The target is a bacterial 2-C-methyl-D-erythritol 2,4-cyclodiphosphate synthase: MNLRIGHGYDIHRTAPDRLMVLGGVHFADCDFGLEGHSDADALTHAICDALLGAAALPDIGHFFPNTDPAYKDINSQILLQLTAAALRERGLEIINFDATLIAERPKISPRLSEMRANLAASAGISIDQVGLKATTNEGVDEIGRGLAIAAHAVALVVRL

The starting design is a 63-residue minibinder: QNINYPPNMSPEFLERKLEALVEDEEAPIELFEEAVEAYKDDPEKGKIAKEYLEKFKEVLKKR

Predicted structure:
Amino acid sequence: MNLRIGHGYDIHRTAPDRLMVLGGVHFADCDFGLEGHSDADALTHAICDALLGAAALPDIGHFFPNTDPAYKDINSQILLQLTAAALRERGLEIINFDATLIAERPKISPRLSEMRANLAASAGISIDQVGLKATTNEGVDEIGRGLAIAAHAVALVVRL
Amino acid sequence: QNINYPPNMSPEFLERKLEALVEDEEAPIELFEEAVEAYKDDPEKGKIAKEYLEKFKEVLKKR
């Protein structure tokens, strides 16, 4: 059995003049977003890093450098598509991934279905292979004060 | 313009997204209705959106 596990973590500062994009969903009722070179989708980035880690590949920052103009404000679902393609090119298949988004705002639960559908479509897997949940940081530290949003992800892949 | 259903979404991605939503027990029908509205003037994506809305309505009858 050639199972491999990966973990990803990403954190982005909140910013008033950015769109809030998480799991490929634009939260239009949120009046702030996240800083970043891409669309700053911290959840999708953590998932990419988990997948790359399961493949023992460099993290998303090395694969898609912030200094490259081709990746400025790029849609992070494209980054996930490229990540999934890189795994398949190397004979790896995604079994599942699971992620936790840590955010005080926006409210995530009304959009979980759409977020999971975007992630599944981007990765080329079934929605039942995409676990997703959200929690606040209970008012603790900079995340709990609404100054940042973070995500953790784990991925399981198999060499076929 | 609906940012979650942008004009440049490929028909293939739209189909995968809507198929994933049909399989989700908690998907709200509004997500399918939004796709139909967003692509009402796109013959290919409009057809896909309408087909998956009807497919989802059949799934709801069986719940």

The site combines a helical face of the target, including Ser113, Glu114, Arg116, Ala117, Asn118, Ala121, Ser122 and Ile127, with loop residues such as Val25, His26 and Arg111. The binder lays its first helix along this face, while its N-terminal loop reaches target His26. None of these binders has been made or tested, so all structures and binding effects are predictions.

Each round alters the current lead, initially the starting design, and changes are carried forward only if they improve predicted binding.

Round 1 makes the change p.Ala20Val, and the binder's predicted hold on the target becomes much looser. Binder Ala20, in the first helix, rests against target Ala117 and Ile127, whereas the valine variant has no reliable pose. The helices probably approach too closely here to admit a branched side chain.

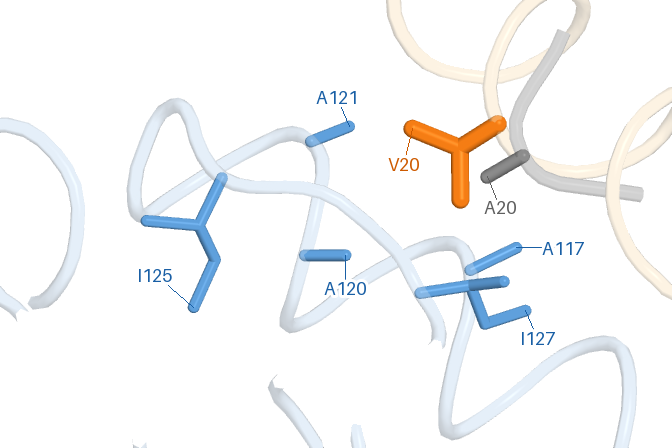
The p.Ala20Val change near target Ala117, Ala121 and Ile127, with the old side chain gray, the new one orange and target residues blue. Here and below, any dashes link polar atoms that lie close in one sampled model; the discussion ignores those that don't recur across predictions.

Round 2 assesses p.Lys17Asn, whose predicted binding is far weaker than that of the current lead. From the first helix, binder Lys17 lies against target Glu114 and Asn118, forming a salt bridge with the former and a hydrogen bond with the latter. Asparagine leaves the pose uncertain, plausibly because it lacks both the reach and the charge.

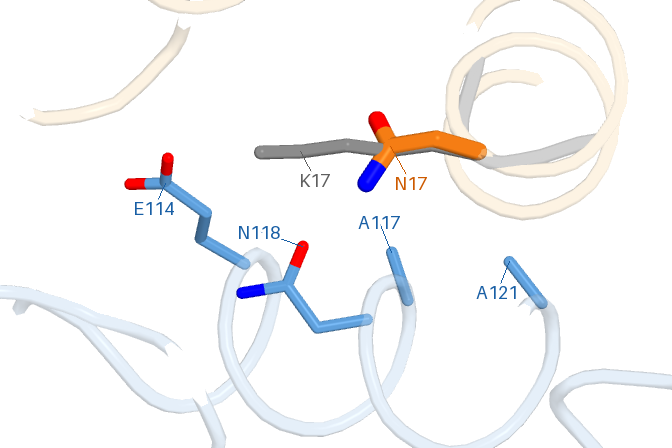
The p.Lys17Asn variant laid onto the earlier pose, near target Glu114 and Asn118.

In round 3, predicted binding after p.Glu26Tyr is stronger, and this variant becomes the current lead. The binder's loop residue only grazes target Ser113, whether glutamate or tyrosine, so the contacts do not explain the gain.

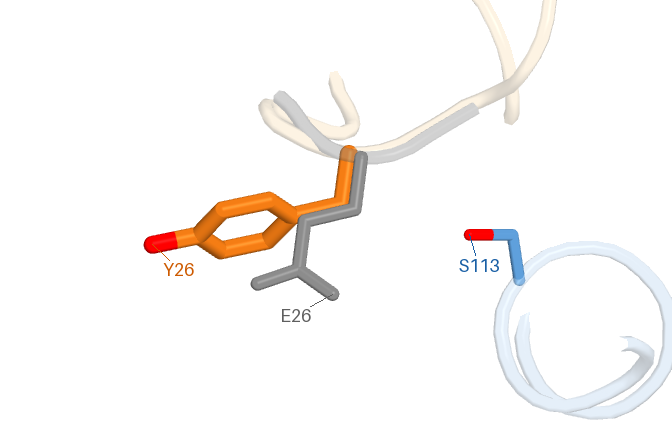
The p.Glu26Tyr change beside target Ser113.

Carrying p.Glu25Pro/p.Phe56Ala in round 4, the binder forms a much weaker modelled interaction than the current lead. Neither binder position, one in a loop and one in the third helix, steadily touches the target before or after. Binder Glu34 does come close to the like-charged target Glu114. A constrained loop or poorer packing within the binder could also contribute, but the causes cannot be separated.

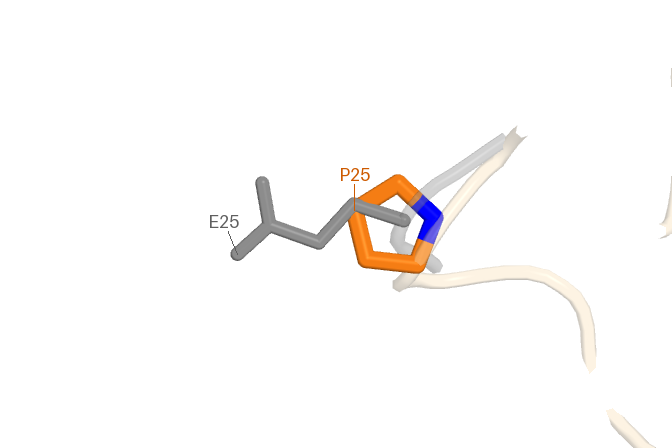
The p.Glu25Pro change, with no target residue close enough to draw.

Round 5 checks p.Ile3Pro/p.Phe32Leu in silico; it looks like an upgrade and becomes the current lead. Binder Pro3 sits against target His26 as isoleucine did, and position 32, in the binder's second helix, makes no lasting target contact with either side chain. Nearby, binder Glu34 gains a salt bridge with target Arg111, although it also approaches target Glu114. The bridge may help, but neither change can be credited alone.

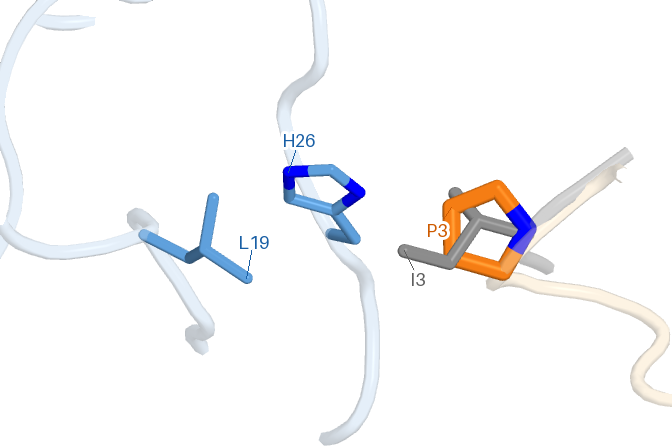
The p.Ile3Pro change near target Leu19 and His26.

Round 6 introduces p.Asn4Ile/p.Phe13Leu, and the predicted hold is far looser. In the current lead, binder Asn4 nestles against the target's Val25 and His26 and hydrogen-bonds to the His26 backbone. Binder Phe13, in the first helix, covers target Ala121 and Ser122. The variant has no dependable pose, perhaps because it gives up both a polar side chain and a broad ring.

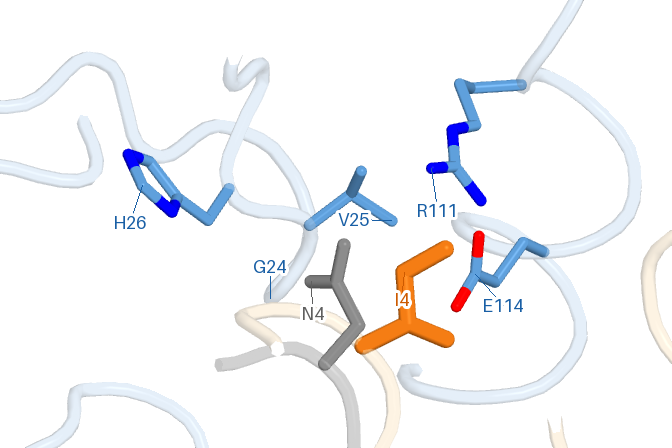
The p.Asn4Ile change laid onto the earlier pose, near target Val25 and His26.

Round 7 examines p.Asn4Asp/p.Phe13Trp, whose computed binding is weaker than the current lead's. Binder Asp4 keeps the backbone bond, adds another hydrogen bond to target His26 and pairs with target Arg111. However, it loses the asparagine's packing and places negative charge near target Glu114. Binder Trp13 extends to target Asn118 and hydrogen-bonds to Ser122, while binder Met9 reaches target Ile78.

Meanwhile, binder Leu21 leaves target Ser113, and binder Glu34 loses its bridge to target Arg111. The new contacts apparently fail to repay the disruption of existing ones.

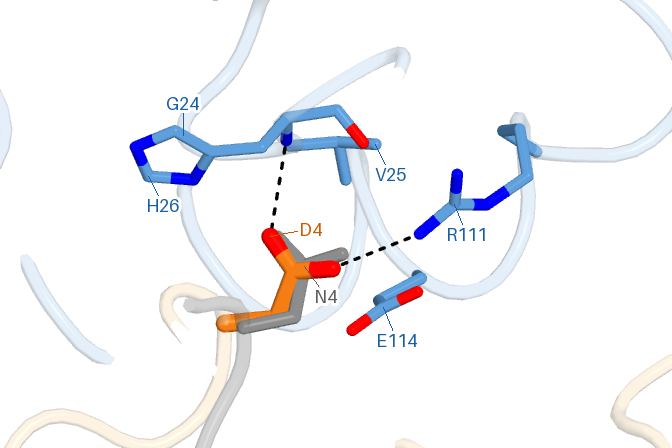
The p.Asn4Asp change near target Val25, His26, Arg111 and Glu114.

In round 8, predicted binding after p.Ala27Tyr is much weaker. Binder Ala27 is a loop residue that just brushes target Ser113, yet tyrosine here leaves no credible pose. So light a contact explains little, although the ring may crowd the loop or the interface.

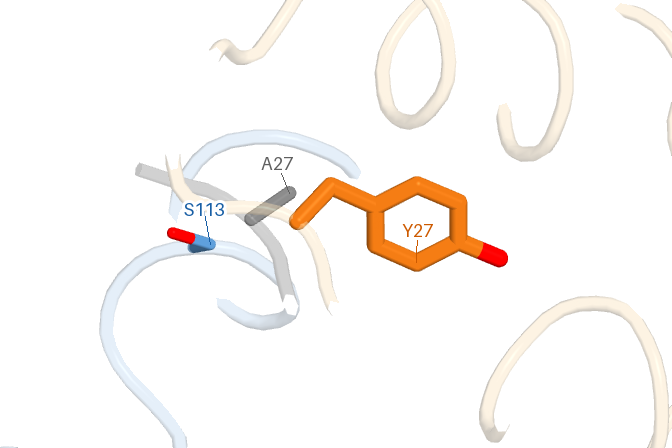
The p.Ala27Tyr change beside target Ser113.

With p.Asn4Phe in round 9, the binder's modelled interaction falls far below that of the current lead, and its pose becomes uncertain. This change isolates binder position 4. Phenylalanine is bulky and has no polar group to offer the target's His26 backbone, which suggests that this loop needs a compact hydrogen-bonding partner.

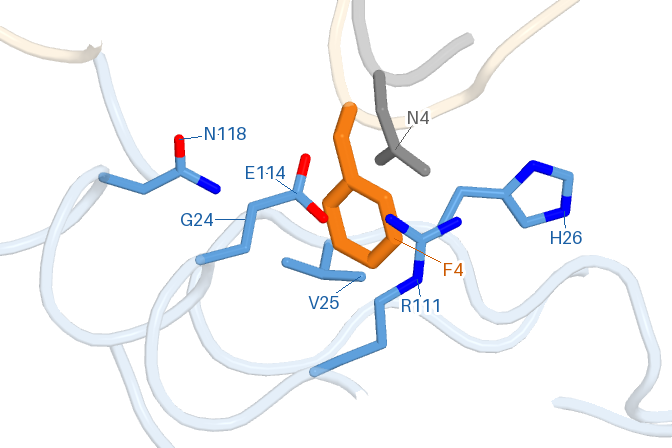
The p.Asn4Phe variant laid onto the earlier pose, near target Val25, His26 and Arg111.

Round 10 evaluates p.Phe13Leu/p.Ala27Ser in silico, and it looks like a large downgrade. Binder Leu13 still meets target Ala121 but no longer covers Ser122, while binder Ser27 skims target Ser113 as alanine did. Reduced coverage is a plausible cause, although a cost from the serine cannot be excluded.

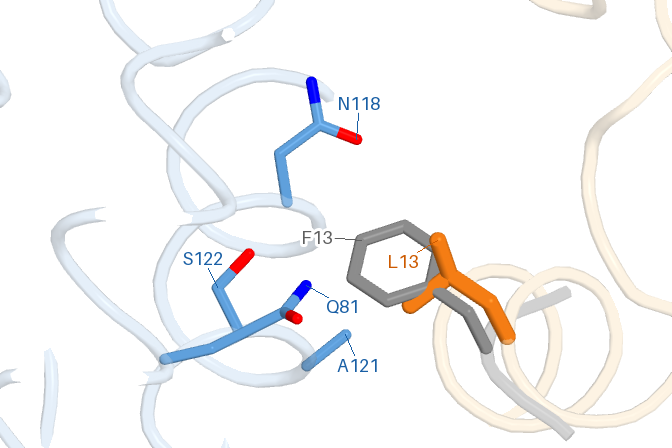
The p.Phe13Leu change near target Asn118, Ala121 and Ser122.

Round 11 applies p.Arg16Gln/p.Asp24Tyr, leaving a much looser predicted hold. Binder Arg16, in the first helix, lies on target Ala121 and hydrogen-bonds to its backbone; glutamine keeps only the packing. Binder Asp24, in the following loop, hydrogen-bonds to target Ser113, forms a salt bridge with Arg116 and touches Ile127. Tyrosine lies against all three and hydrogen-bonds to Arg116, but loses the bridge and the serine bond. Added surface seems a poor exchange for the polar links lost at the two positions.

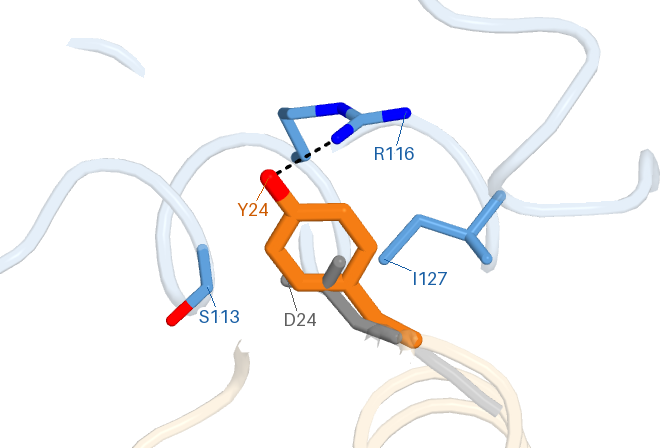
The p.Asp24Tyr change near target Ser113, Arg116 and Ile127.

Round 12 assesses p.Ser10Pro/p.Glu19Gln, whose predicted binding is stronger, making it the current lead. Neither binder position has a steady target contact before or after, so the contacts offer no explanation. Proline might stiffen the loop entering the first helix, and glutamine removes a negative charge from that helix, but their effects are not separated.

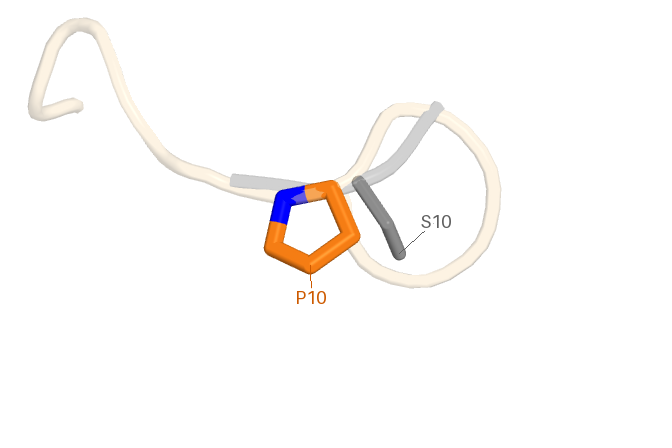
The p.Ser10Pro change, with no target residue near enough to show.

In round 13, computed binding after p.Arg16Trp/p.Leu21His is far weaker, and no trustworthy pose emerges. The changes replace the binder arginine that bonds to target Ala121 and the first-helix leucine that rests on target Ser113 and Ala117. Rigid rings may fit this close helical contact poorly, and histidine also makes a nonpolar contact more polar.

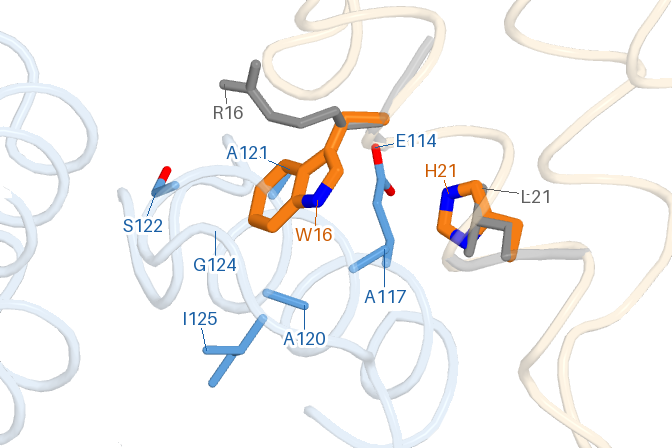
The p.Arg16Trp/p.Leu21His variant laid onto the earlier pose, near target Glu114, Ala117 and Ala121.

Bearing p.Pro3Ile/p.Leu21Lys in round 14, the binder is predicted to interact much more weakly than the current lead, with no well-defined pose. Isoleucine at binder position 3 has already packed against target His26 in earlier designs. Suspicion therefore falls on Lys21, which would bring charge against target Ala117, although it is not tried alone.

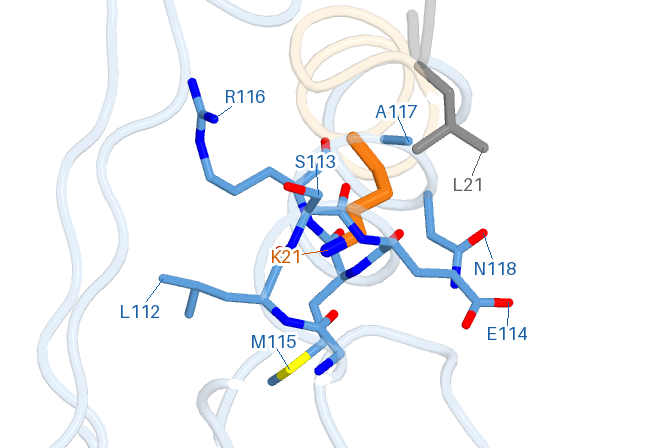
The p.Leu21Lys change laid onto the earlier pose, near target Ser113, Arg116 and Ala117.

Round 15 checks p.Phe13Trp/p.Glu34Ile in silico, and it looks like a substantial downgrade. Binder Trp13 keeps target Ala121 but trades packing on Ser122 for a hydrogen bond. Binder Ile34 makes no stable target contact, giving up the Arg111 bridge along with the unfavorable approach to Glu114. Binder Asn4, Lys17 and Leu21 also lose their packing on target Val25, Glu114 and Ser113, respectively. Both tryptophan variants lose that Leu21 contact, hinting that the larger ring shifts the helix.

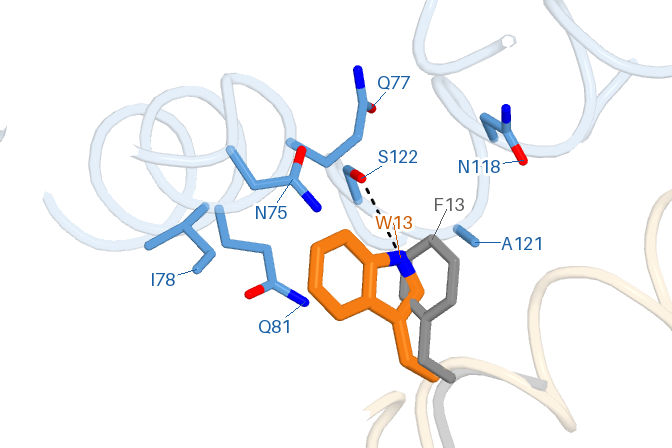
The p.Phe13Trp change near target Ile78, Asn118, Ala121 and Ser122.

Round 16 makes the change p.Asp24Gly, and the predicted hold is looser. The binder loses its hydrogen bond to target Ser113 and its salt bridge with Arg116, keeping only a faint contact with Ile127. This single change supports a role for the carboxylate, although glycine may also make the loop more flexible.

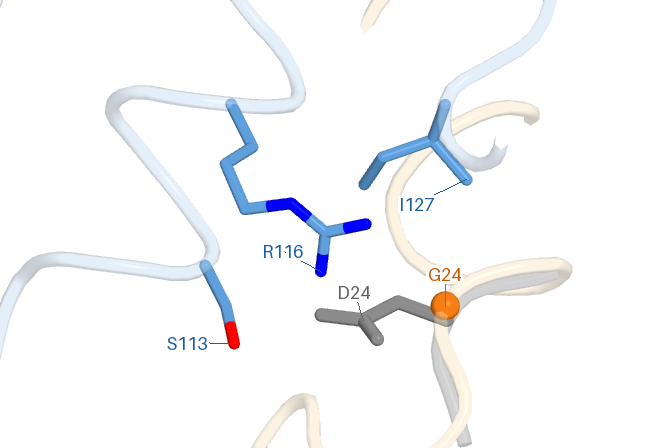
The p.Asp24Gly change near target Ser113, Arg116 and Ile127.

Round 17 considers p.Asn4Gln/p.Arg16Glu, whose modelled binding is far weaker than the current lead's. Binder Gln4 retains target Val25 and the bond to the His26 backbone, but its packing moves from His26 to Glu114. Binder Glu16 still touches target Ala121 but loses the backbone bond, as expected of a carboxylate that cannot donate to a carbonyl. Either change could be responsible.

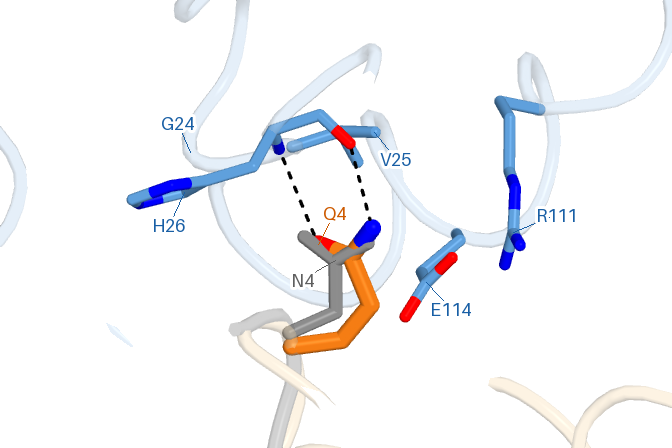
The p.Asn4Gln change near target Val25, His26 and Glu114.

The best design is the round 12 variant, which carries p.Ile3Pro/p.Ser10Pro/p.Glu19Gln/p.Glu26Tyr/p.Phe32Leu and is predicted, with a confidently modelled interface, to bind far better than the starting design: QNPNYPPNMPPEFLERKLQALVEDEYAPIELLEEAVEAYKDDPEKGKIAKEYLEKFKEVLKKR

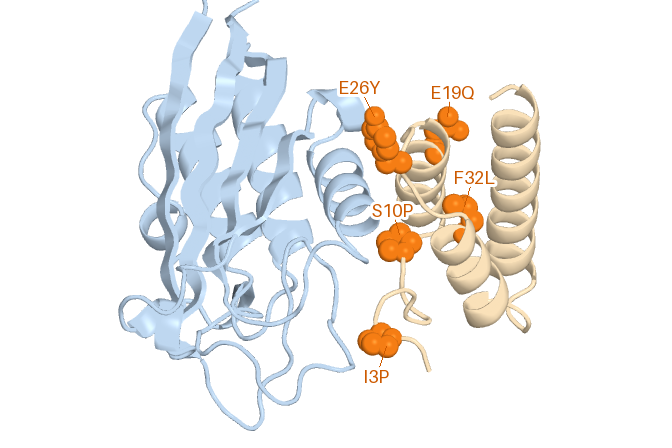
The final complex, with the target pale blue, the binder pale orange and side chains that differ from the start as orange spheres.

For this target, the predictions favor a closely seated first helix held by specific polar links. Single changes support a small alanine at binder position 20 against target Ala117 and Ile127, and a long, positive Lys17 for target Glu114 and Asn118. They also support an acidic Asp24 for target Ser113 and Arg116, and a compact, polar Asn4 at the target's His26 backbone. Paired changes suggest, less firmly, keeping the binder's aromatic Phe13 over target Ala121 and Ser122, its hydrogen-bond donor Arg16 at the Ala121 backbone, its nonpolar Leu21 on Ser113 and Ala117, and its acidic Glu34 near Arg111.

The predictions disfavor extra bulk at binder positions 4, 20 and 27, and the loss of charge at 17 or 24. With the same caution about paired changes, they disfavor leucine or tryptophan at 13 and polar side chains at 21. The predicted gains come from changes at or beyond the edge of the interface that leave its central contacts intact.